Side-chain replacements in a minibinder directed at a bacterial SnoaL-like domain

The target was a bacterial SnoaL-like domain-containing protein, represented by this sequence: MTERSEASVETLKAITAAFNAHDLDAIMEFFAEDCSLDMPRGPEPWGQRLTGKDAVRAGLATRFAGLPDVHYGEDRHWVSGDLGVSEWLLTGTRADGEKVCVRGCDHWEFRGGEVIRKDSYWKIVEPAT

The starting design was a minibinder of 63 residues: MKEELKKKAEKIAEEMKEEYKKEGREDAVPYYLFDEFWEEIKNVENRKEQDKLAYFAGSLLNQ

In silico complex, binder last:
């Protein structure tokens, strides 16, 4: 089998499954040592940037701790060269019992079959009244 | 050792919330807490222990 050097929908689906399993070991196997993650919230225009595989792992652990039942459903994926997009419906429950239900997406960048960048975005859900 | 880091994280979180409350920046505490805590745990070489500490920090960020 020819070694892959591009993003693929199959890879994005596998990553989503690892996220839904909350399996940090499986998730980080997709990431390069020099990867980065832009969290969807933070004090900067890009959210909060975590740099390096160990920092990214820790940041994902904080996501799972904050939303222990987080699930990325209704996922759809597109790829072009080394770029990918995953779109999903995120659901979860905060510590105070508040339900989260929000659409969002991840922009992926790959190098040699490994993730070098995950850039995450969430819709802003406003109260109806 | 693990308990020491947890207690330090809780103290840092409380102090930062009070300082940012005075400045009207309470919404920034969760992000700065992660940065401070990451600096404390990034050199912990036991992966399982580092994961547990990161999970703890995440619980503080969402309170």

The site centred on a helical stretch of the target between Asp54 and Gly66, where small residues (Ala55, Ala58, Gly59, Ala61 and Ala65) lay among Arg57, Thr62 and Phe64. Around it were His22 and Leu24, the strand residues Gln48 and Leu50, and a loop containing Arg41, Gly42 and Pro43. All structures and changes in binding were computed, and none was measured. Each mutant was built on the best design so far, termed the reference, and compared with it.

1. Ser59→Thr/Leu61→Ile altered the third helix of the starting design, which could not be placed reliably on the target, so neither old residue had assignable contacts. The mutant was a better predicted binder and became the reference. Thr59 grazed target Ala65, and Ile61 grazed target Thr62. These β-branched side chains may have helped the helix settle against the site, but their contributions could not be separated.

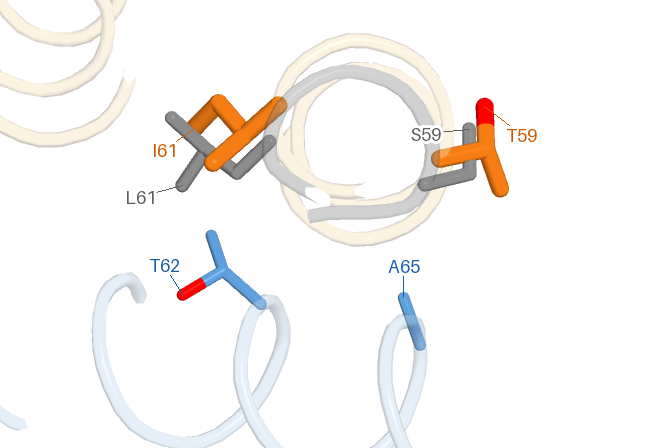
Ser59→Thr/Leu61→Ile beside target Thr62 and Ala65, with old side chains in gray, new ones in orange and target residues in blue. The close-ups each come from a single predicted structure, whose polar contacts are dashed; the text goes by what most predictions agree on, which may be fewer bonds.

2. Gly58→Tyr introduced an aromatic ring into the third helix, where the glycine had lightly contacted target Thr62 and Ala65. The modelled interaction became much weaker, and the reference was kept. The binder no longer had a dependable placement, probably because the helices approached too closely here to admit so large a side chain.

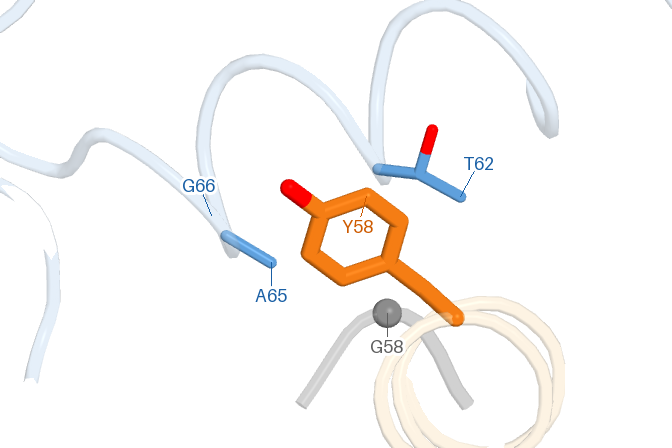
Gly58→Tyr with target Thr62, Ala65 and Gly66.

3. Asp51→Val replaced a third-helix residue that lay against target Leu24 and formed a salt bridge with target Arg57. The replacement was predicted to be strongly deleterious and was discarded. No reliable complex emerged. Valine could in principle suit a neighbouring leucine, but it has no charge to offer an arginine, which made loss of the salt bridge the likely cause.

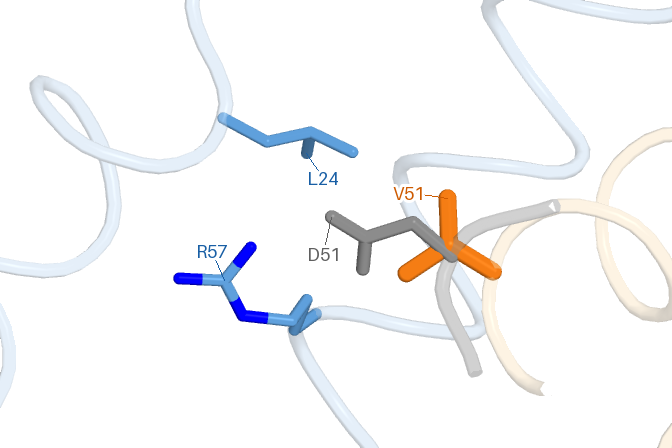
Asp51→Val with target Leu24 and Arg57.

4. Asp51→Ile put a larger hydrophobic residue in place of the same aspartate, next to target Leu24 and Arg57. This mutant was a far poorer predicted binder, so Asp51 stayed. Its position on the target was again uncertain. Both results suggested that nonpolar surface could not stand in for the carboxylate, although poor accommodation of a β-branched side chain could also explain them.

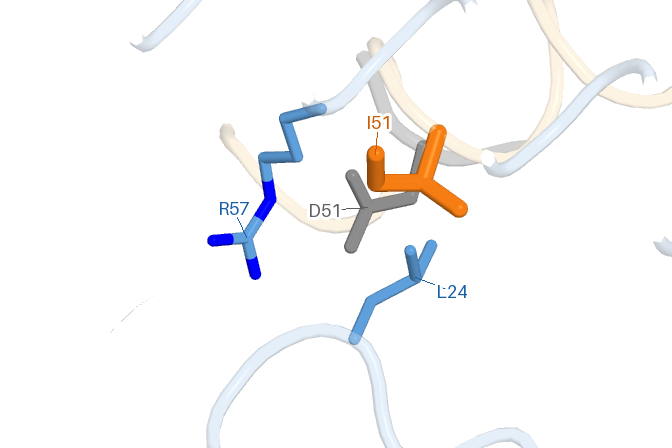
Asp51→Ile with target Leu24 and Arg57.

5. Phe34→His changed a second-helix ring that rested on target Leu50, Ala58, Gly59 and Thr62. The modelled interaction weakened, and the replacement was dropped. Contacts for the histidine could not be assigned with confidence. Small target residues leave a shallow surface for a phenyl ring to cover, and the smaller, more polar imidazole probably covered it less well.

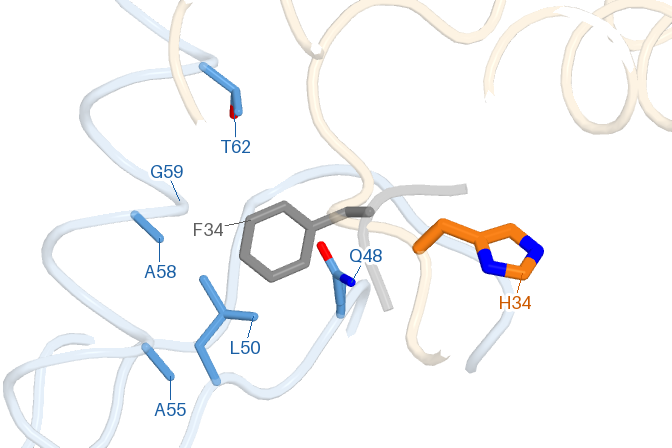
Phe34→His among target Gln48, Leu50, Ala55, Ala58, Gly59 and Thr62.

6. Trp38→Lys exchanged the second-helix indole that lay over target Asp54, Ala55 and Ala58 for a flexible, positively charged chain. Predicted binding was much poorer, and the reference stood. The mutant had no well-defined binding mode. Although lysine might have paired with target Asp54, the broad face of tryptophan appeared to matter more on this alanine-rich surface.

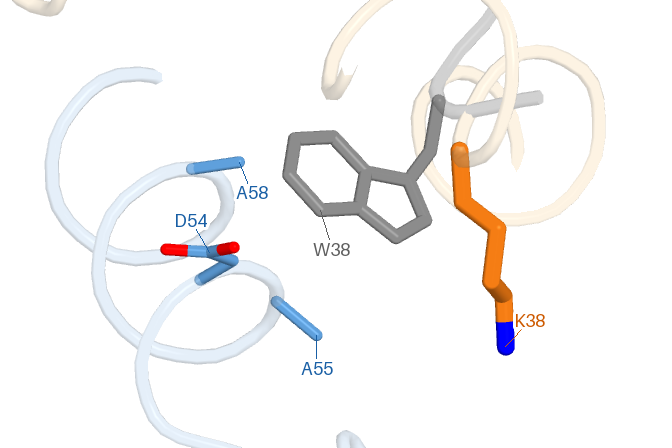
Trp38→Lys with target Asp54, Ala55 and Ala58.

7. Tyr31→His/Lys48→Ser affected the second and third helices. Tyr31 had leaned on target Arg41, Gly42 and Pro43 and made a backbone hydrogen bond to target Gln48, whereas Lys48 had no persistent contact. The pair was predicted to be deleterious and was not retained. The binder could not be positioned reliably. Poorer packing of histidine against the loop was plausible, but serine's low helix propensity could also have contributed.

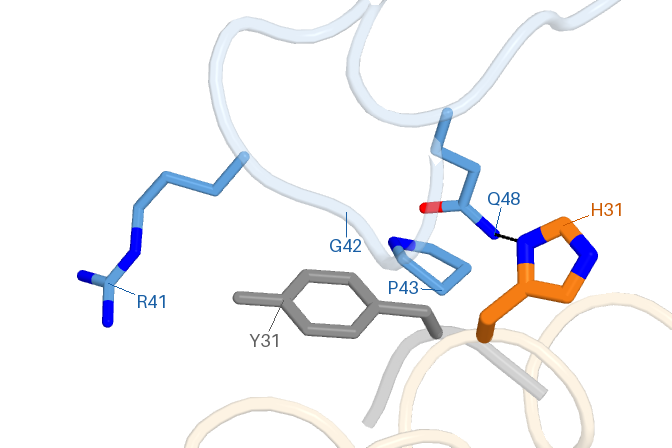
Tyr31→His with target Arg41, Gly42, Pro43 and Gln48.

8. Tyr55→Val/Asn62→Tyr changed two third-helix residues. Tyr55 had covered target Ala61, Phe64 and Ala65, while Asn62 had hydrogen-bonded to the backbone of target Thr62 and contacted target Gly66. The modelled interaction became far weaker, and neither replacement was kept. No trustworthy arrangement of the complex remained. The cause could have been the lost ring at position 55, the bulky ring replacing the amide at position 62, or both.

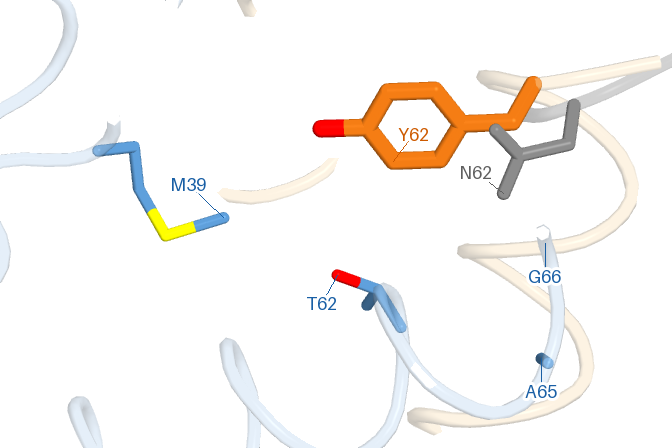
Asn62→Tyr with target Met39, Thr62, Ala65 and Gly66.

9. Ala28→Leu enlarged a second-helix residue that had made no consistent contact with the target. The mutant was a far better predicted binder and became the reference. Leu28 just reached target Pro43. It may have extended the nonpolar surface beside binder Tyr31 or steadied the helix, since so light a contact scarcely explained the size of the gain.

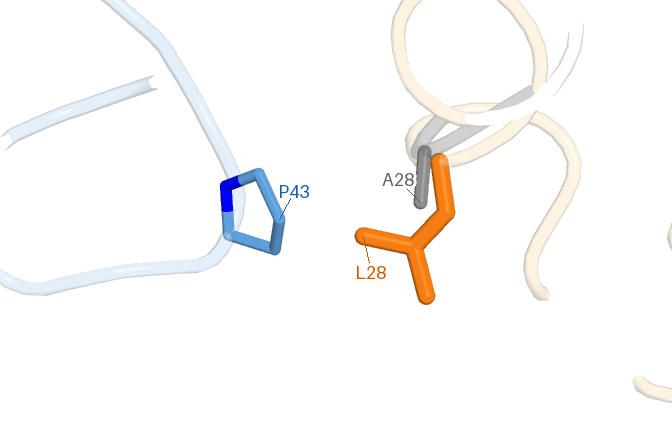
Ala28→Leu beside target Pro43.

10. Phe37→Leu altered another second-helix position without a lasting target contact. The replacement was predicted to be beneficial and was carried into the new reference. Leu37 also lacked a regular partner on the target, so the contacts did not explain the result. Improved packing within the binder was one possibility.

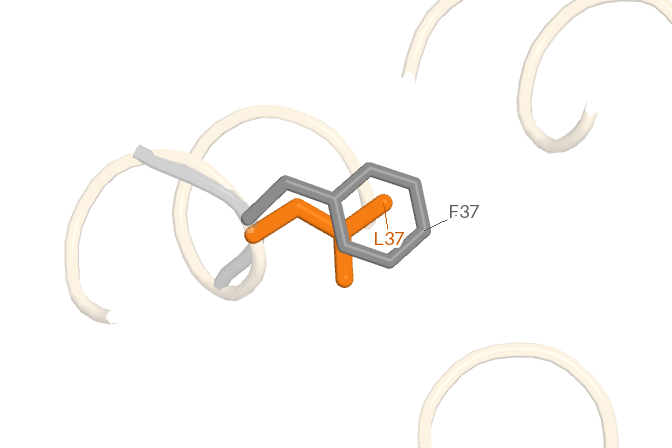
Phe37→Leu, with no target residue near enough to be drawn.

11. Tyr31→Phe removed the hydroxyl from a residue that now lay against target Arg41, Gly42, Pro43 and Gln48, with a backbone hydrogen bond to Gln48. The change was predicted to be roughly neutral, and the reference kept tyrosine. Phe31 preserved all these interactions, which implied that the hydroxyl contributed little.

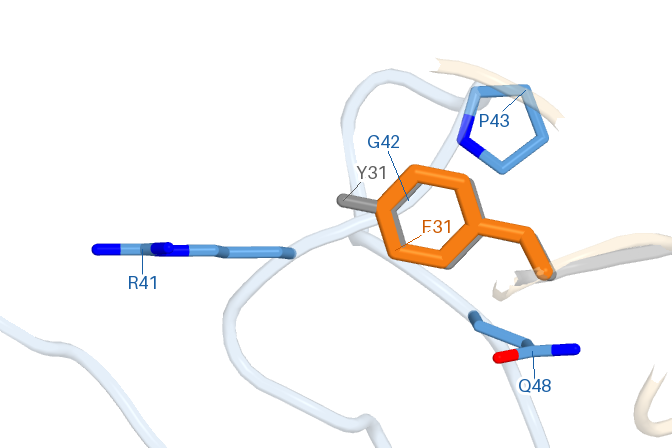
Tyr31→Phe with target Arg41, Gly42, Pro43 and Gln48.

12. Val29→Asp/Thr59→Ser added a charge to the second helix and restored the original serine in the third. Val29 had no stable target contact, and Thr59 had brushed target Ala65. The mutant was a much poorer predicted binder and was set aside. Ser59 still brushed Ala65, but Asp29 now met target Arg41. Binder Tyr31 left the Arg41–Pro43 loop for target Met39 and Arg63, hydrogen-bonding to the latter. The new carboxylate may have drawn the binder into a less favorable position, although neither replacement was tested alone.

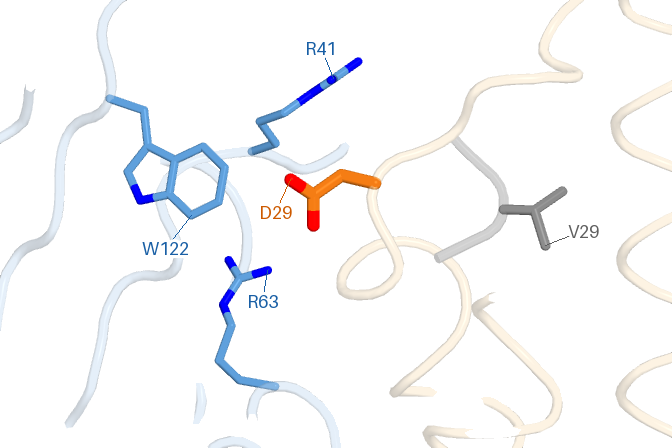
Val29→Asp with target Arg41, Arg63 and Trp122, the old binder superimposed on the new pose.

13. Glu45→Lys reversed a charge in the loop between the second and third helices, where the glutamate had no regular target partner. The modelled interaction was essentially unchanged, and the reference was retained. Lys45 did not engage the target either, which probably explained the indifference to charge.

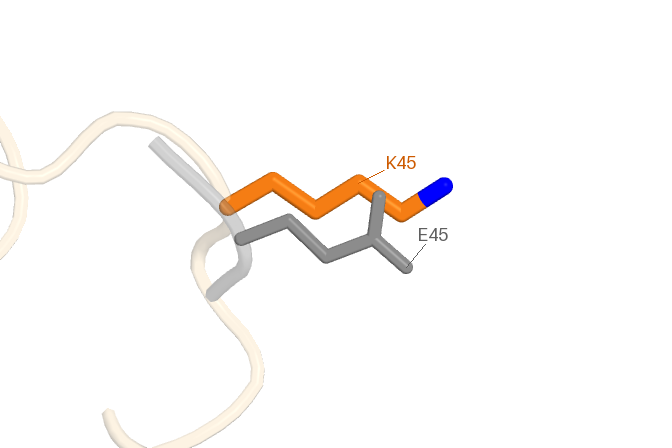
Glu45→Lys, with no target residue close enough to show.

14. Tyr55→Phe/Thr59→Lys changed the tyrosine lying over target Ala61, Phe64 and Ala65 and the threonine at the edge of Ala65. The pair was predicted to be about neutral and was not adopted. Phe55 kept only the Ala65 contact, and Lys59 touched that residue lightly. The contacts with Ala61 and Phe64 therefore seemed dispensable, unless the lysine had offset their loss.

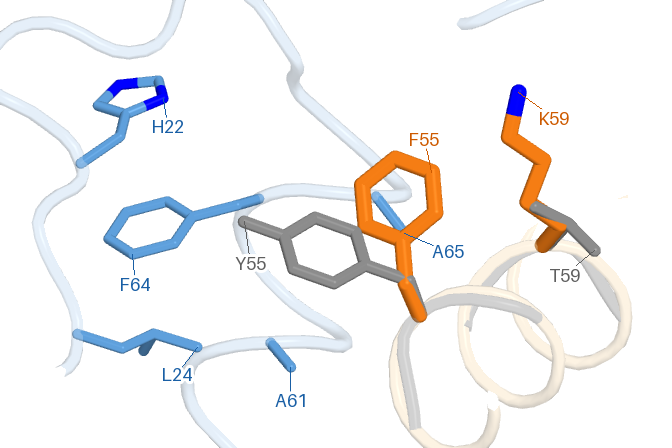
Tyr55→Phe/Thr59→Lys with target His22, Leu24, Ala61, Phe64 and Ala65.

15. Val44→Ile lengthened a binder loop residue that had no sustained contact with the target. Predicted binding stayed about the same, and valine was kept. Ile44 gained no steady contact, consistent with a conservative change outside the interface.

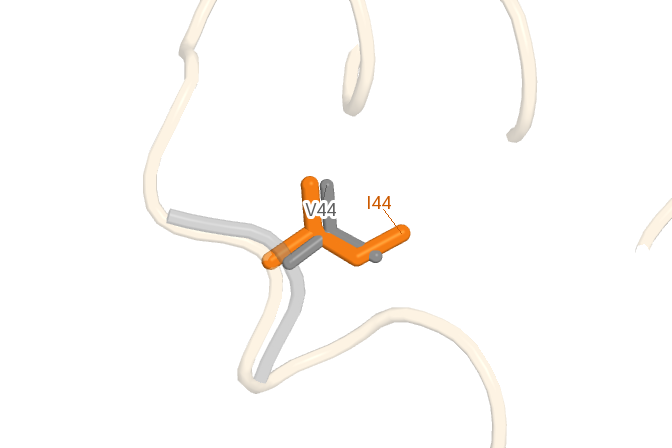
Val44→Ile, with no target residue within drawing distance.

16. Tyr31→Ile substituted a branched aliphatic chain for the ring that contacted target Arg41, Gly42, Pro43 and Gln48. The modelled interaction grew weaker, and the replacement was rejected. Ile31 retained Gly42, Pro43 and Gln48, including the backbone hydrogen bond, but lost Arg41. Because phenylalanine had kept that contact without penalty, a six-membered aromatic ring seemed better suited to spanning the loop.

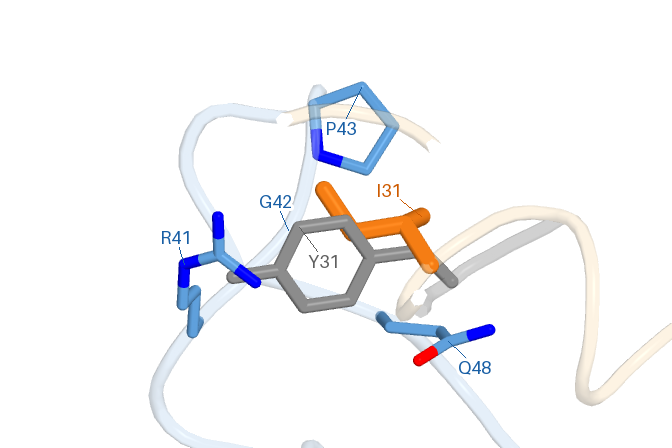
Tyr31→Ile with target Arg41, Gly42, Pro43 and Gln48.

The best design overall was mutant 10, which carried Ala28→Leu/Phe37→Leu/Ser59→Thr/Leu61→Ile. It was a far better predicted binder than the starting design, and its interface was modelled with confidence.

Its sequence was: MKEELKKKAEKIAEEMKEEYKKEGREDLVPYYLFDELWEEIKNVENRKEQDKLAYFAGTLINQ

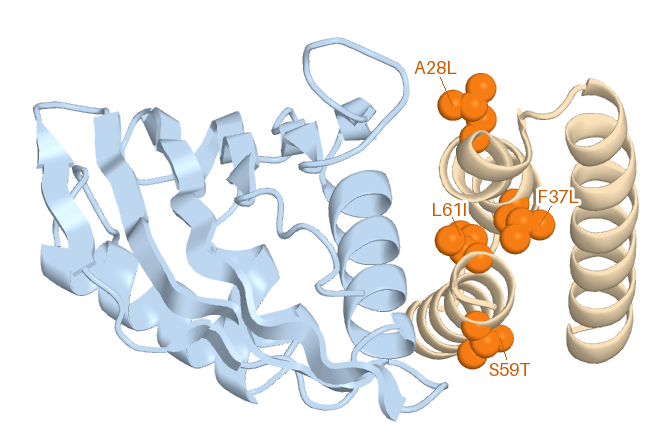
The final complex, with the target in pale blue, the binder in pale orange and side chains that differ from the start as orange spheres.

Taken together, the predictions favored a binder that laid aromatic side chains from its second helix across the site. Position 31 suited tyrosine or phenylalanine against the target's Arg41–Pro43 loop, with binder Tyr32 also contacting Pro43, while Phe34 and Trp38 covered the small residues around target Ala58. Leucine was preferred at positions 28 and 37, despite making little or no direct contact.

On the third helix, the predictions favored aspartate at position 51, paired with target Arg57, and glycine over a bulky ring at position 58. An aromatic residue at 55, the hydrogen-bonding Asn62, and Thr59 with Ile61 were supported only by paired replacements. Binder Arg47 formed a salt bridge with target Asp54 while lying close to the like charge of Arg57, and binder Ala54 sat against target Ala58, but neither position was varied. The changes that the predictions argued against were branched hydrophobic residues at 51, bulk at 58, the smaller or more polar substitutes tried for the rings at 34 and 38, isoleucine at 31 and, less certainly, an acidic residue at 29.